Editing a nanobody against a C1q domain-containing protein

The target is a C1q domain-containing protein from the fish group Percomorphaceae, and the sequence used here may be just one domain of it. The site the nanobody faces is made mostly of loops, with a few strand residues, and mixes hydrophobic side chains, charged groups and exposed backbone.

Target sequence: MEQYFNFSYEGMHHVLTESKMALNNFRESRSAFSVAINSNARMLCFGPFGDDKRIPFKHVFINLGDSYSTDTSIFTAPRSGVYSLAVTIYSVIDSPINPFAACANLMVNGHAVAVLPEHTSNDHEDSSTVVVAVGLKAGDQVVVLLPAGCVICDNLSHFNTFTGFLLHTTDS

Starting nanobody: EVQLVESGGGLVQAGESLRLSCAASGSSYDIIMMGWYRQPPGKQREGVAAIFNSGGTGYAESVKGRFAISKANAKNTVYLQMNSLRPEDTAVYYCKVLLDDGTYWGQGTQVTVSS

A model of the two together, with the target as the first chain:
């Protein structure tokens, strides 16, 4: 009786431990952020600068898993996996002088994975959006750069956004 | 009604300097961007310099290092300091202002640089 009870108890403990580990892995695999530029009621611009600058997305809509830092404006991938990343940039500037257009580079570990918009000397778009799915390793850093000479503008409408979420982990 | 008052144009010798100013009045909106354009004789109007409410500035390649744009926020006034002027800088210079409600242009001021 005790031998069979003990054996059954250990079987249940193993299942509960594995189920607890699976739930923790599922919870830790959730990562989502959506951020905008901190703005005023009036339109304010960021840029142009003489060198590349990190865009300061400091207004938080969502930061599930706390992997986006408002202090640095860096997303750090908490898990290896496939991520969906999206950037929207906006400016009200009608500028005949390149490069006074809204532009940005989506960067992973210092390398561009997407460019907004494609560089043309006379293509002055007020808004541009890119959505890309990329593989990231745990600890990879994602930022959005404003290239030298580019400008973005915003107010409380939050036209400029940076969003990302983990679609599937690959570190099982 | 928004009004732009340009001043500071004139006739100068090559190598001399001029300072243009443009004052915006009659708007309840804050200025997002102020800039200078020029139209040389027989040519299309081209951008020269701009300053944004961020304090950021930009210049046409042909004027970098010689021209400097600045603003006085309390006066809604933009300045264009033009140094080392050349005959090819001869043009009508126009001020442009971008507000929340739209774009406004000055009437232009003549700058003539003789050799």
């Amino acid at each position: 009786m005790e031998q069979y009870f003990n054996f059954s108890y250990e079987g249940m403990h193993h299942v509960l431990t594995e189920s607890k580990m699976a739930l923790n892995n599922f919870r830790e695999s959730r990562s989502a952020f959506s951020v905008a530029i901190n703005s005023n009621a009036r339109m304010l611009c960021f840029g142009p600068f003489g060198d590349d600058k990190r865009i300061p997305f400091k207004h938080v809509f969502i930061n599930l898993g706390d992997s986006y830092s408002t202090d640095t404006s860096i997303f750090t991938a908490p898990r290896s996996g496939v991520y969906s990343l999206a950037v929207t940039i906006y400016s009200v500037i009608d500028s005949p002088i390149n490069p006074f257009a809204a532009c940005a580079n989506l960067m992973v570990n210092g390398h561009a994975v997407a460019v907004l918009p494609e560089h043309t000397s006379n293509d002055h778009e007020d808004s541009s959006t890119v959505v890309v799915a990329v593989g990231l390793k745990a600890g990879d850093q994602v930022v959005v750069l404003l290239p030298a000479g580019c400008v973005i503008c915003d107010n409380l409408s939050h036209f400029n956004t940076f969003t990302g979420f983990l679609l599937h982990t690959t570190d099982s | 009604e928004v009004q732009l008052v340009e001043s500071g144009g004139g006739l100068v010798q090559a190598g001399e300097s001029l300072r243009l100013s443009c004052a915006a009045s009659g708007s309840s909106y804050d200025i997002i961007m102020m800039g200078w354009y020029r139209q040389p004789p027989g040519k299309q109007r081209e951008g020269v310099a701009a300053i944004f409410n961020s304090g950021g500035t930009g210049y046409a390649e042909s004027v970098k290092g010689r021209f400097a744009i600045s603003k006085a926020n309390a006066k809604n006034t933009v300045y264009l300091q033009m140094n080392s002027l050349r005959p090819e800088d001869t043009a009508v210079y126009y001020c442009k202002v971008l507000l929340d409600d739209g774009t406004y242009w000055g009437q232009g001021t003549q700058v003539t640089v003789s050799s």

All the structures and binding outcomes described here come from computation, and none has been measured. Residues are numbered sequentially along each chain, not by an antibody scheme, and belong to the binder unless marked as the target's. Each round edits the parent sequence, meaning the best design so far, and is compared with it.

Round 1 puts leucine in place of Phe52, a CDR2 residue whose ring lies against target Cys45, Pro48, Phe100 and Val151. Computed binding goes down sharply, and the nanobody can no longer be placed reliably. Leucine is hydrophobic too, so the patch probably needs the broad, flat face of the ring.

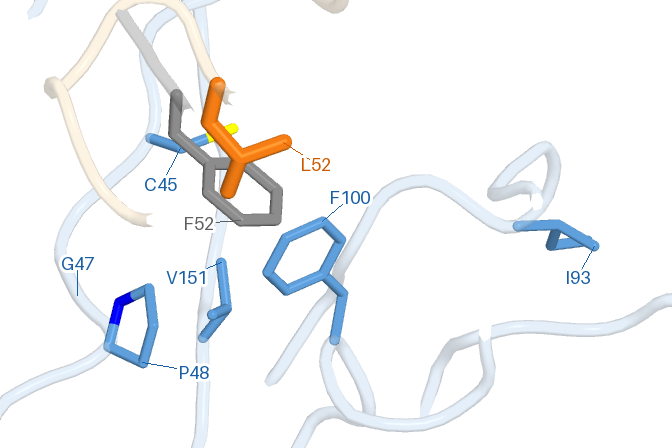
Leucine in place of Phe52, with the old side chain gray, the new one orange, and target residues including Cys45, Pro48, Phe100 and Val151 blue. Throughout, dashed lines are the polar contacts of just the one model drawn; some don't hold up in repeat predictions, and the text doesn't count them.

Round 2 tries tyrosine in place of Gly56 and methionine in place of Gly58, both in CDR2. Gly56 only grazes target Gly47 and Pro48, and Gly58 grazes target Phe100. The result is a far poorer predicted binder, with no dependable binding geometry. The added bulk may crowd the interface or distort the loop, though neither edit can be blamed alone.

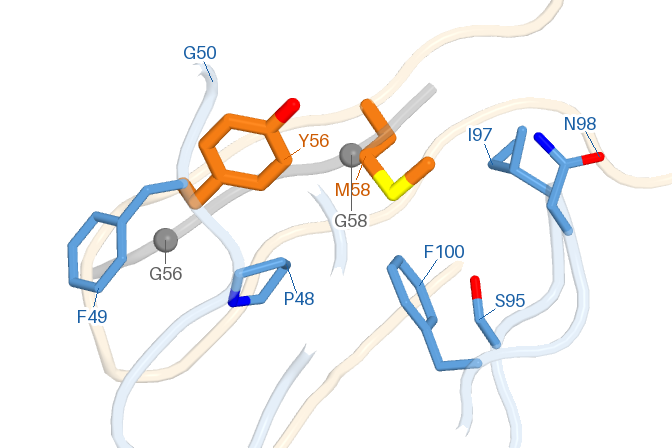
Tyrosine in place of Gly56 and methionine in place of Gly58, with target Pro48, Phe49, Ile97 and Phe100.

Round 3 puts methionine in place of Asn53 in CDR2. The asparagine hydrogen-bonds to the backbone of target Met43 and Cys45 and rests against target Leu44. The edit is predicted to impair binding severely, and the modelled complex becomes uncertain. Methionine cannot reproduce the amide's hydrogen bonds, which likely hold CDR2 in register with the target.

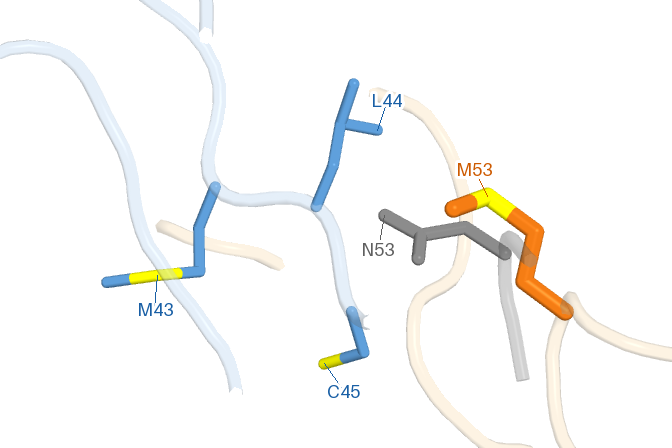
Methionine in place of Asn53, with target Met43, Leu44 and Cys45.

Round 4 combines valine in place of Ile32, arginine in place of Phe52 and isoleucine in place of Leu98. Ile32 in CDR1 touches target Met43 and Val92, Phe52 covers its hydrophobic patch, and Leu98 in CDR3 meets target Val92 and Ile93. Computed binding goes down steeply, leaving no trustworthy arrangement to inspect. A charge in the Phe52 patch is a plausible cause, but the other edits may contribute.

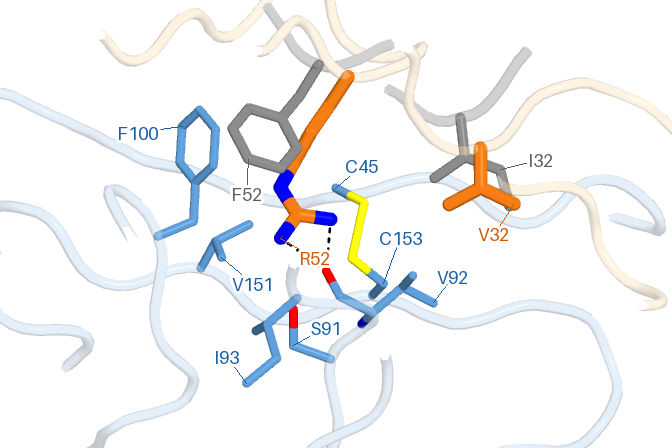
Arginine in place of Phe52 and valine in place of Ile32, with target Cys45, Val92, Phe100 and Val151.

Round 5 brings asparagine in place of Asp30, leucine in place of Gly58 and lysine in place of Leu98. Asp30 in CDR1 forms a salt bridge with target Arg42, Gly58 hardly reaches target Phe100, and Leu98 lies on target Val92 and Ile93. This is a better predicted binder, and all three edits enter the parent sequence.

Asn30 stays against target Arg42 and trades the salt bridge for a hydrogen bond to the backbone of target Met43. Leu58 reaches target Pro48 and Gly149, Lys98 keeps contact with target Val92, and Phe52 loses touch with target Phe100. The new packing and hydrogen bond may outweigh the losses, but the credit belongs to the set.

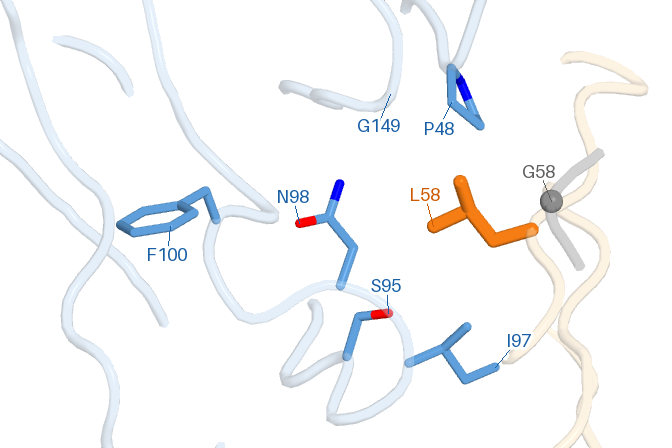
Leucine in place of Gly58, with target Pro48, Ile97, Phe100 and Gly149.

Round 6 tries tyrosine in place of Met33, a CDR1 residue with no lasting target contact, and isoleucine in place of Thr57, which brushes target Pro48 from CDR2. Computed binding is about the same, so the parent sequence stands. Tyr33 and Thr103 gain hydrogen bonds to target Asp94, Asn53 meets target Cys45, and Ile57 remains peripheral. The new bonds may do little more than replace bonds to water.

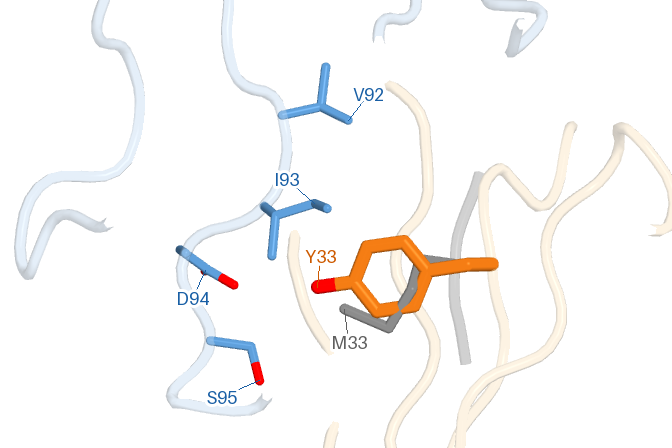
Tyrosine in place of Met33, with target Val92, Ile93, Asp94 and Ser95.

Round 7 makes only one of those edits, isoleucine in place of Thr57, at the fringe of target Pro48. Predicted binding hardly moves, and the edit is not kept. Ile57 is as marginal as the threonine, although Phe52 picks up contact with target Cys45. This suggests that neither edit in round 6 was masking an effect of the other.

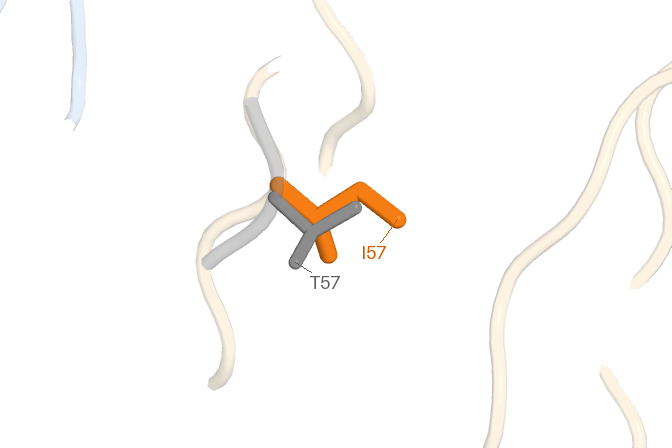
Isoleucine in place of Thr57, with no target residue near enough to draw.

Round 8 puts glutamate in place of Asp100, a CDR3 residue that only just reaches target Met43. Computed binding goes up, and Glu100 joins the parent sequence. It lies against target Met43 and hydrogen-bonds to its backbone, probably because the extra methylene gives the same charged group a longer reach. Elsewhere, Tyr37 bonds to the backbone of target Ser95, the Tyr59 backbone bonds to target Asn98, and Lys98 meets target Glu125, while Ile32 leaves target Val92.

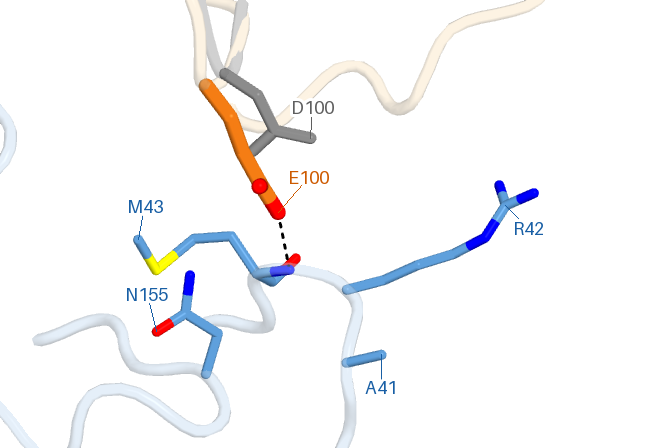
Glutamate in place of Asp100, with target Ala41, Arg42, Met43 and Asn155.

Round 9 combines valine in place of Ile32, tyrosine in place of Met33 and glycine in place of Ser54. Ile32 touches target Met43 and Met33 has no steady partner, while Ser54 in CDR2 rests on target Cys45 and hydrogen-bonds to the backbone of target Gly47. The set is predicted to impair binding. Val32 keeps its contact and Tyr33 bonds to target Asp94, but Gly54 merely skims the surface, and the Tyr37 and Tyr59 bonds disappear. Losing the serine hydroxyl is one likely cost.

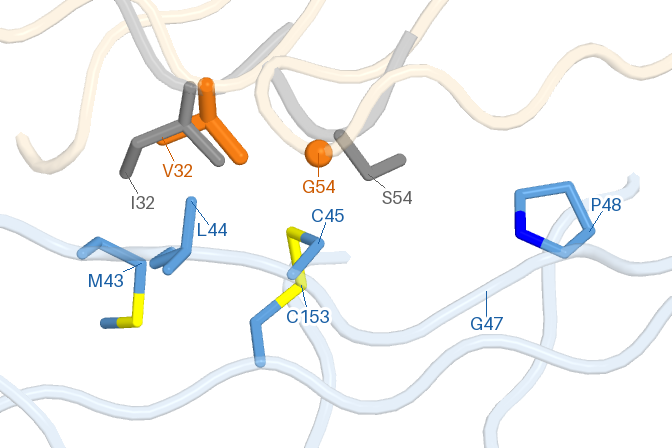
Valine in place of Ile32 and glycine in place of Ser54, with target Met43, Cys45 and Gly47.

Round 10 isolates glycine in place of Ser54, the partner of target Cys45 and Gly47. Computed binding goes down. Gly54 only grazes target Leu44 and Cys45, and the bond to target Gly47 is gone. Tyr59 and Lys98 also lose contacts, though Ile32 regains target Val92. This edit could account for round 9 by itself, through the missing hydroxyl or a looser loop.

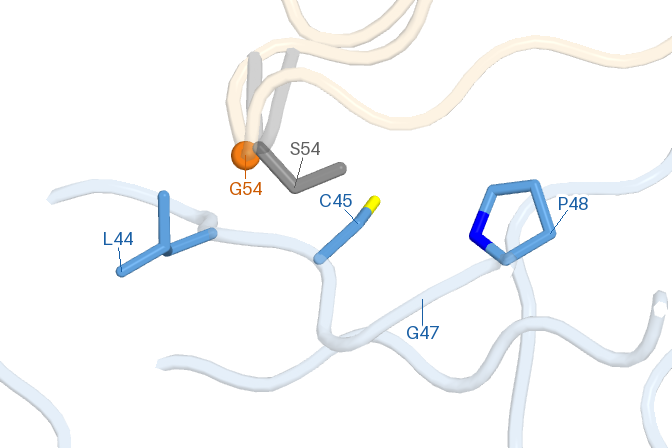
Glycine in place of Ser54, with target Leu44, Cys45, Gly47 and Pro48.

Round 11 puts serine in place of Asp101, a CDR3 residue without a consistent target contact. Predicted binding is essentially unchanged, and the parent sequence stays. Serine finds no partner either, so the charge here seems to matter little.

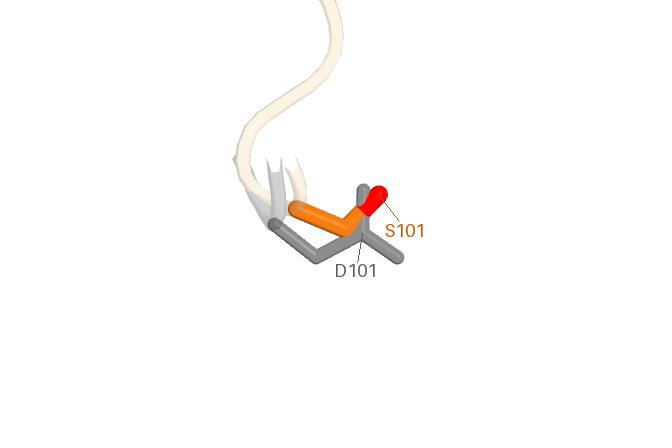
Serine in place of Asp101, with no target residue close enough to show.

Round 12 tries tryptophan in place of Ser54, tyrosine in place of Lys96 and leucine in place of Glu100. Ser54 and Glu100 bond to the backbone of target Gly47 and Met43 respectively, and Lys96 in CDR3 forms a salt bridge with target Asp94. The variant is a much poorer predicted binder and has no reliable placement. Exchanging well-matched polar groups for bulky or greasy ones probably removes several anchors at once, and their separate costs are unknown.

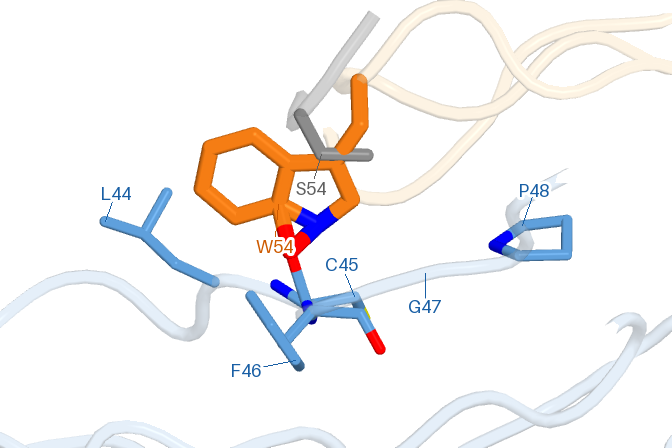
Tryptophan in place of Ser54, with the target stretch from Leu44 to Pro48.

Round 13 puts alanine in place of Leu58, which in the parent sequence lies against target Pro48, Ile97 and Gly149. The edit is predicted to impair binding. Ala58, Ala50 and Phe52 all gain contact with target Phe100, but the leucine's contacts vanish along with the Tyr37 and Tyr59 hydrogen bonds. The new packing apparently falls short of repaying those losses.

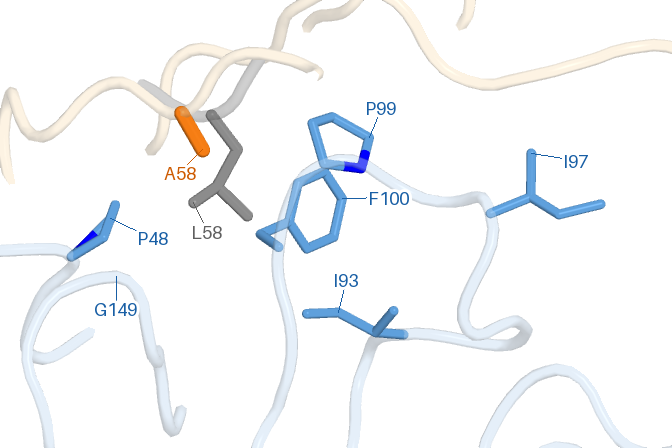
Alanine in place of Leu58, with target Pro48, Ile97, Phe100 and Gly149.

Round 14 pairs asparagine in place of Ser54, which engages target Cys45 and Gly47, with valine in place of Thr57, which brushes target Pro48. Computed binding goes down. Asn54 bonds to the backbone of both target Cys45 and Gly47, and Val57 stays marginal, so the local contacts do not explain the drop. Phe52 loses target Ile93 and Tyr59 loses target Asn98, perhaps because the larger residue at 54 nudges CDR2.

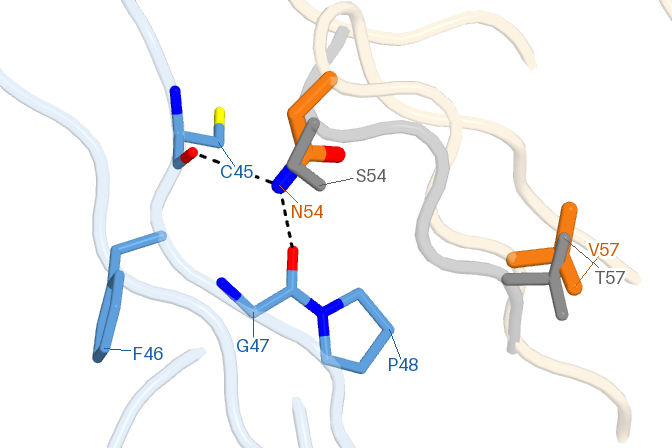
Asparagine in place of Ser54 and valine in place of Thr57, with target Cys45, Phe46, Gly47 and Pro48.

Round 15 puts glycine in place of Leu58, the side chain touching target Pro48, Ile97 and Gly149. This gives a poorer predicted binder. Gly58 scarcely reaches target Pro48 and Phe100, and the Tyr37 and Tyr59 bonds are lost as they are with alanine. In this parent sequence, leucine seems to help hold the target loop around Ile97 against the nanobody.

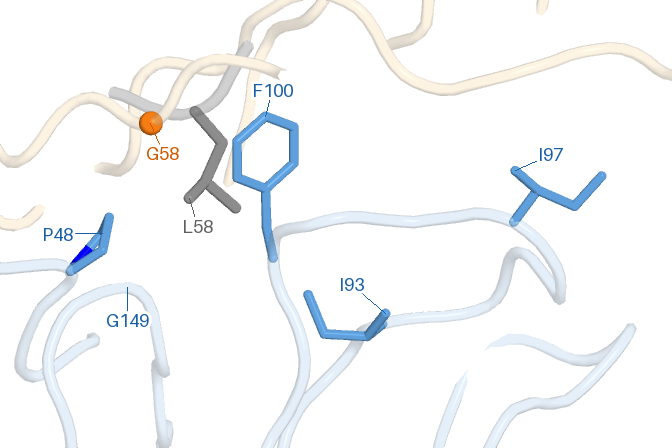
Glycine in place of Leu58, with target Pro48, Ile97, Phe100 and Gly149.

Round 16 combines tyrosine in place of Met33, which has no stable contact, with alanine in place of Leu58, which meets target Pro48, Ile97 and Gly149. The pair is predicted to improve binding, and both edits enter the parent sequence. The nanobody shifts, bringing Tyr33 against target Val92 and Phe100, and Ala58 against target Pro99 and Phe100. In the framework, Gln44 and Glu46 reach target Ile97, and Tyr37 moves its hydrogen bond from target Ser95 to target Asn98. The Tyr59 bond and the Phe52 contact with target Ile93 are lost.

The edits appear to depend on each other. Ala58 alone lowers computed binding, and Tyr33 brings no evident gain alongside Leu58. The smaller residue may let target Phe100 settle where the tyrosine ring can reach it.

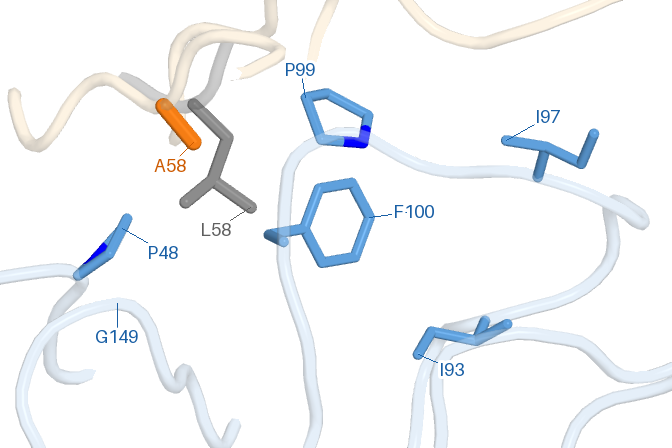
Alanine in place of Leu58, with target Pro48, Ile97, Pro99 and Phe100.

Round 17 tries valine in place of Ile32, which touches target Met43, and glycine in place of Tyr33, which lies on target Val92 and Phe100. Computed binding goes down by a large margin. Val32 keeps target Met43 and adds target Cys153, but Gly33 has no steady contact. The nanobody moves again, and although Glu100 meets target Arg42, Tyr37, Gln44 and Lys96 lose contacts with target Asn98, Ile97 and Ser95 respectively. Removal of the ring is the likelier cause, though valine is never tested alone.

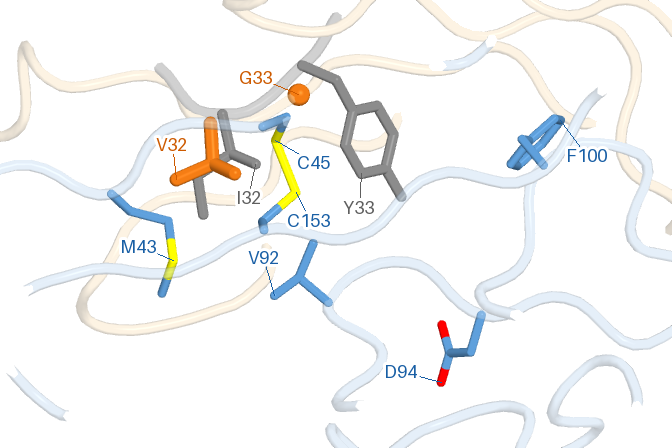
Valine in place of Ile32 and glycine in place of Tyr33, with target Met43, Val92, Phe100 and Cys153.

The best design overall is the one from round 16, a far better predicted binder than the start, with a confidently modelled interface. It differs from the start by Asn30, Tyr33, Ala58, Lys98 and Glu100.

Final nanobody: EVQLVESGGGLVQAGESLRLSCAASGSSYNIIYMGWYRQPPGKQREGVAAIFNSGGTAYAESVKGRFAISKANAKNTVYLQMNSLRPEDTAVYYCKVKLEDGTYWGQGTQVTVSS

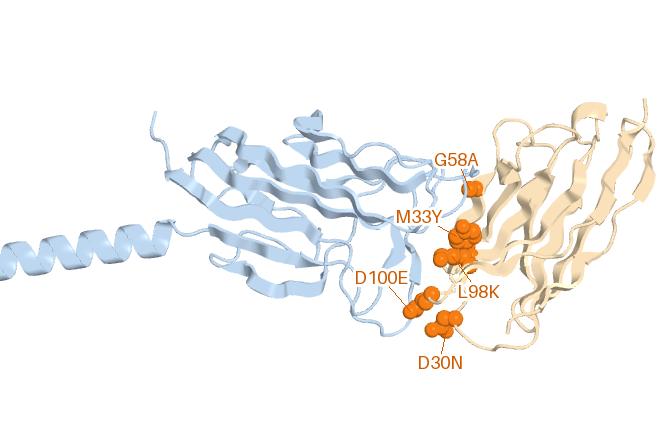
The whole final complex, with the target pale blue, the binder pale orange, and side chains that differ from the start as orange spheres.

Against this target, the predictions favor a CDR2 with an aromatic ring at 52 over target Cys45, Pro48, Phe100 and Val151, followed by asparagine at 53 and serine at 54 to bond to the target backbone from Met43 to Gly47. They favor glutamate over aspartate at 100 for reaching target Met43, and tyrosine at 33 together with alanine at 58 around target Phe100. With methionine at 33, they prefer leucine at 58. In the final model, Lys96 and Lys98 pair with target Asp94, Lys98 also pairs with target Glu125, Asn30 bonds to target Arg42, and the framework holds target Ile97 and Asn98, though none of these is tested separately.

The predictions argue against leucine at 52, methionine at 53 and glycine at 54. Less directly, because they come with other edits, the same holds for a charge at 52, larger residues at 54 or 56, and stripping the ring from 33 once 58 is small. Positions 57 and 101 tolerate the edits tried, with no predicted gain.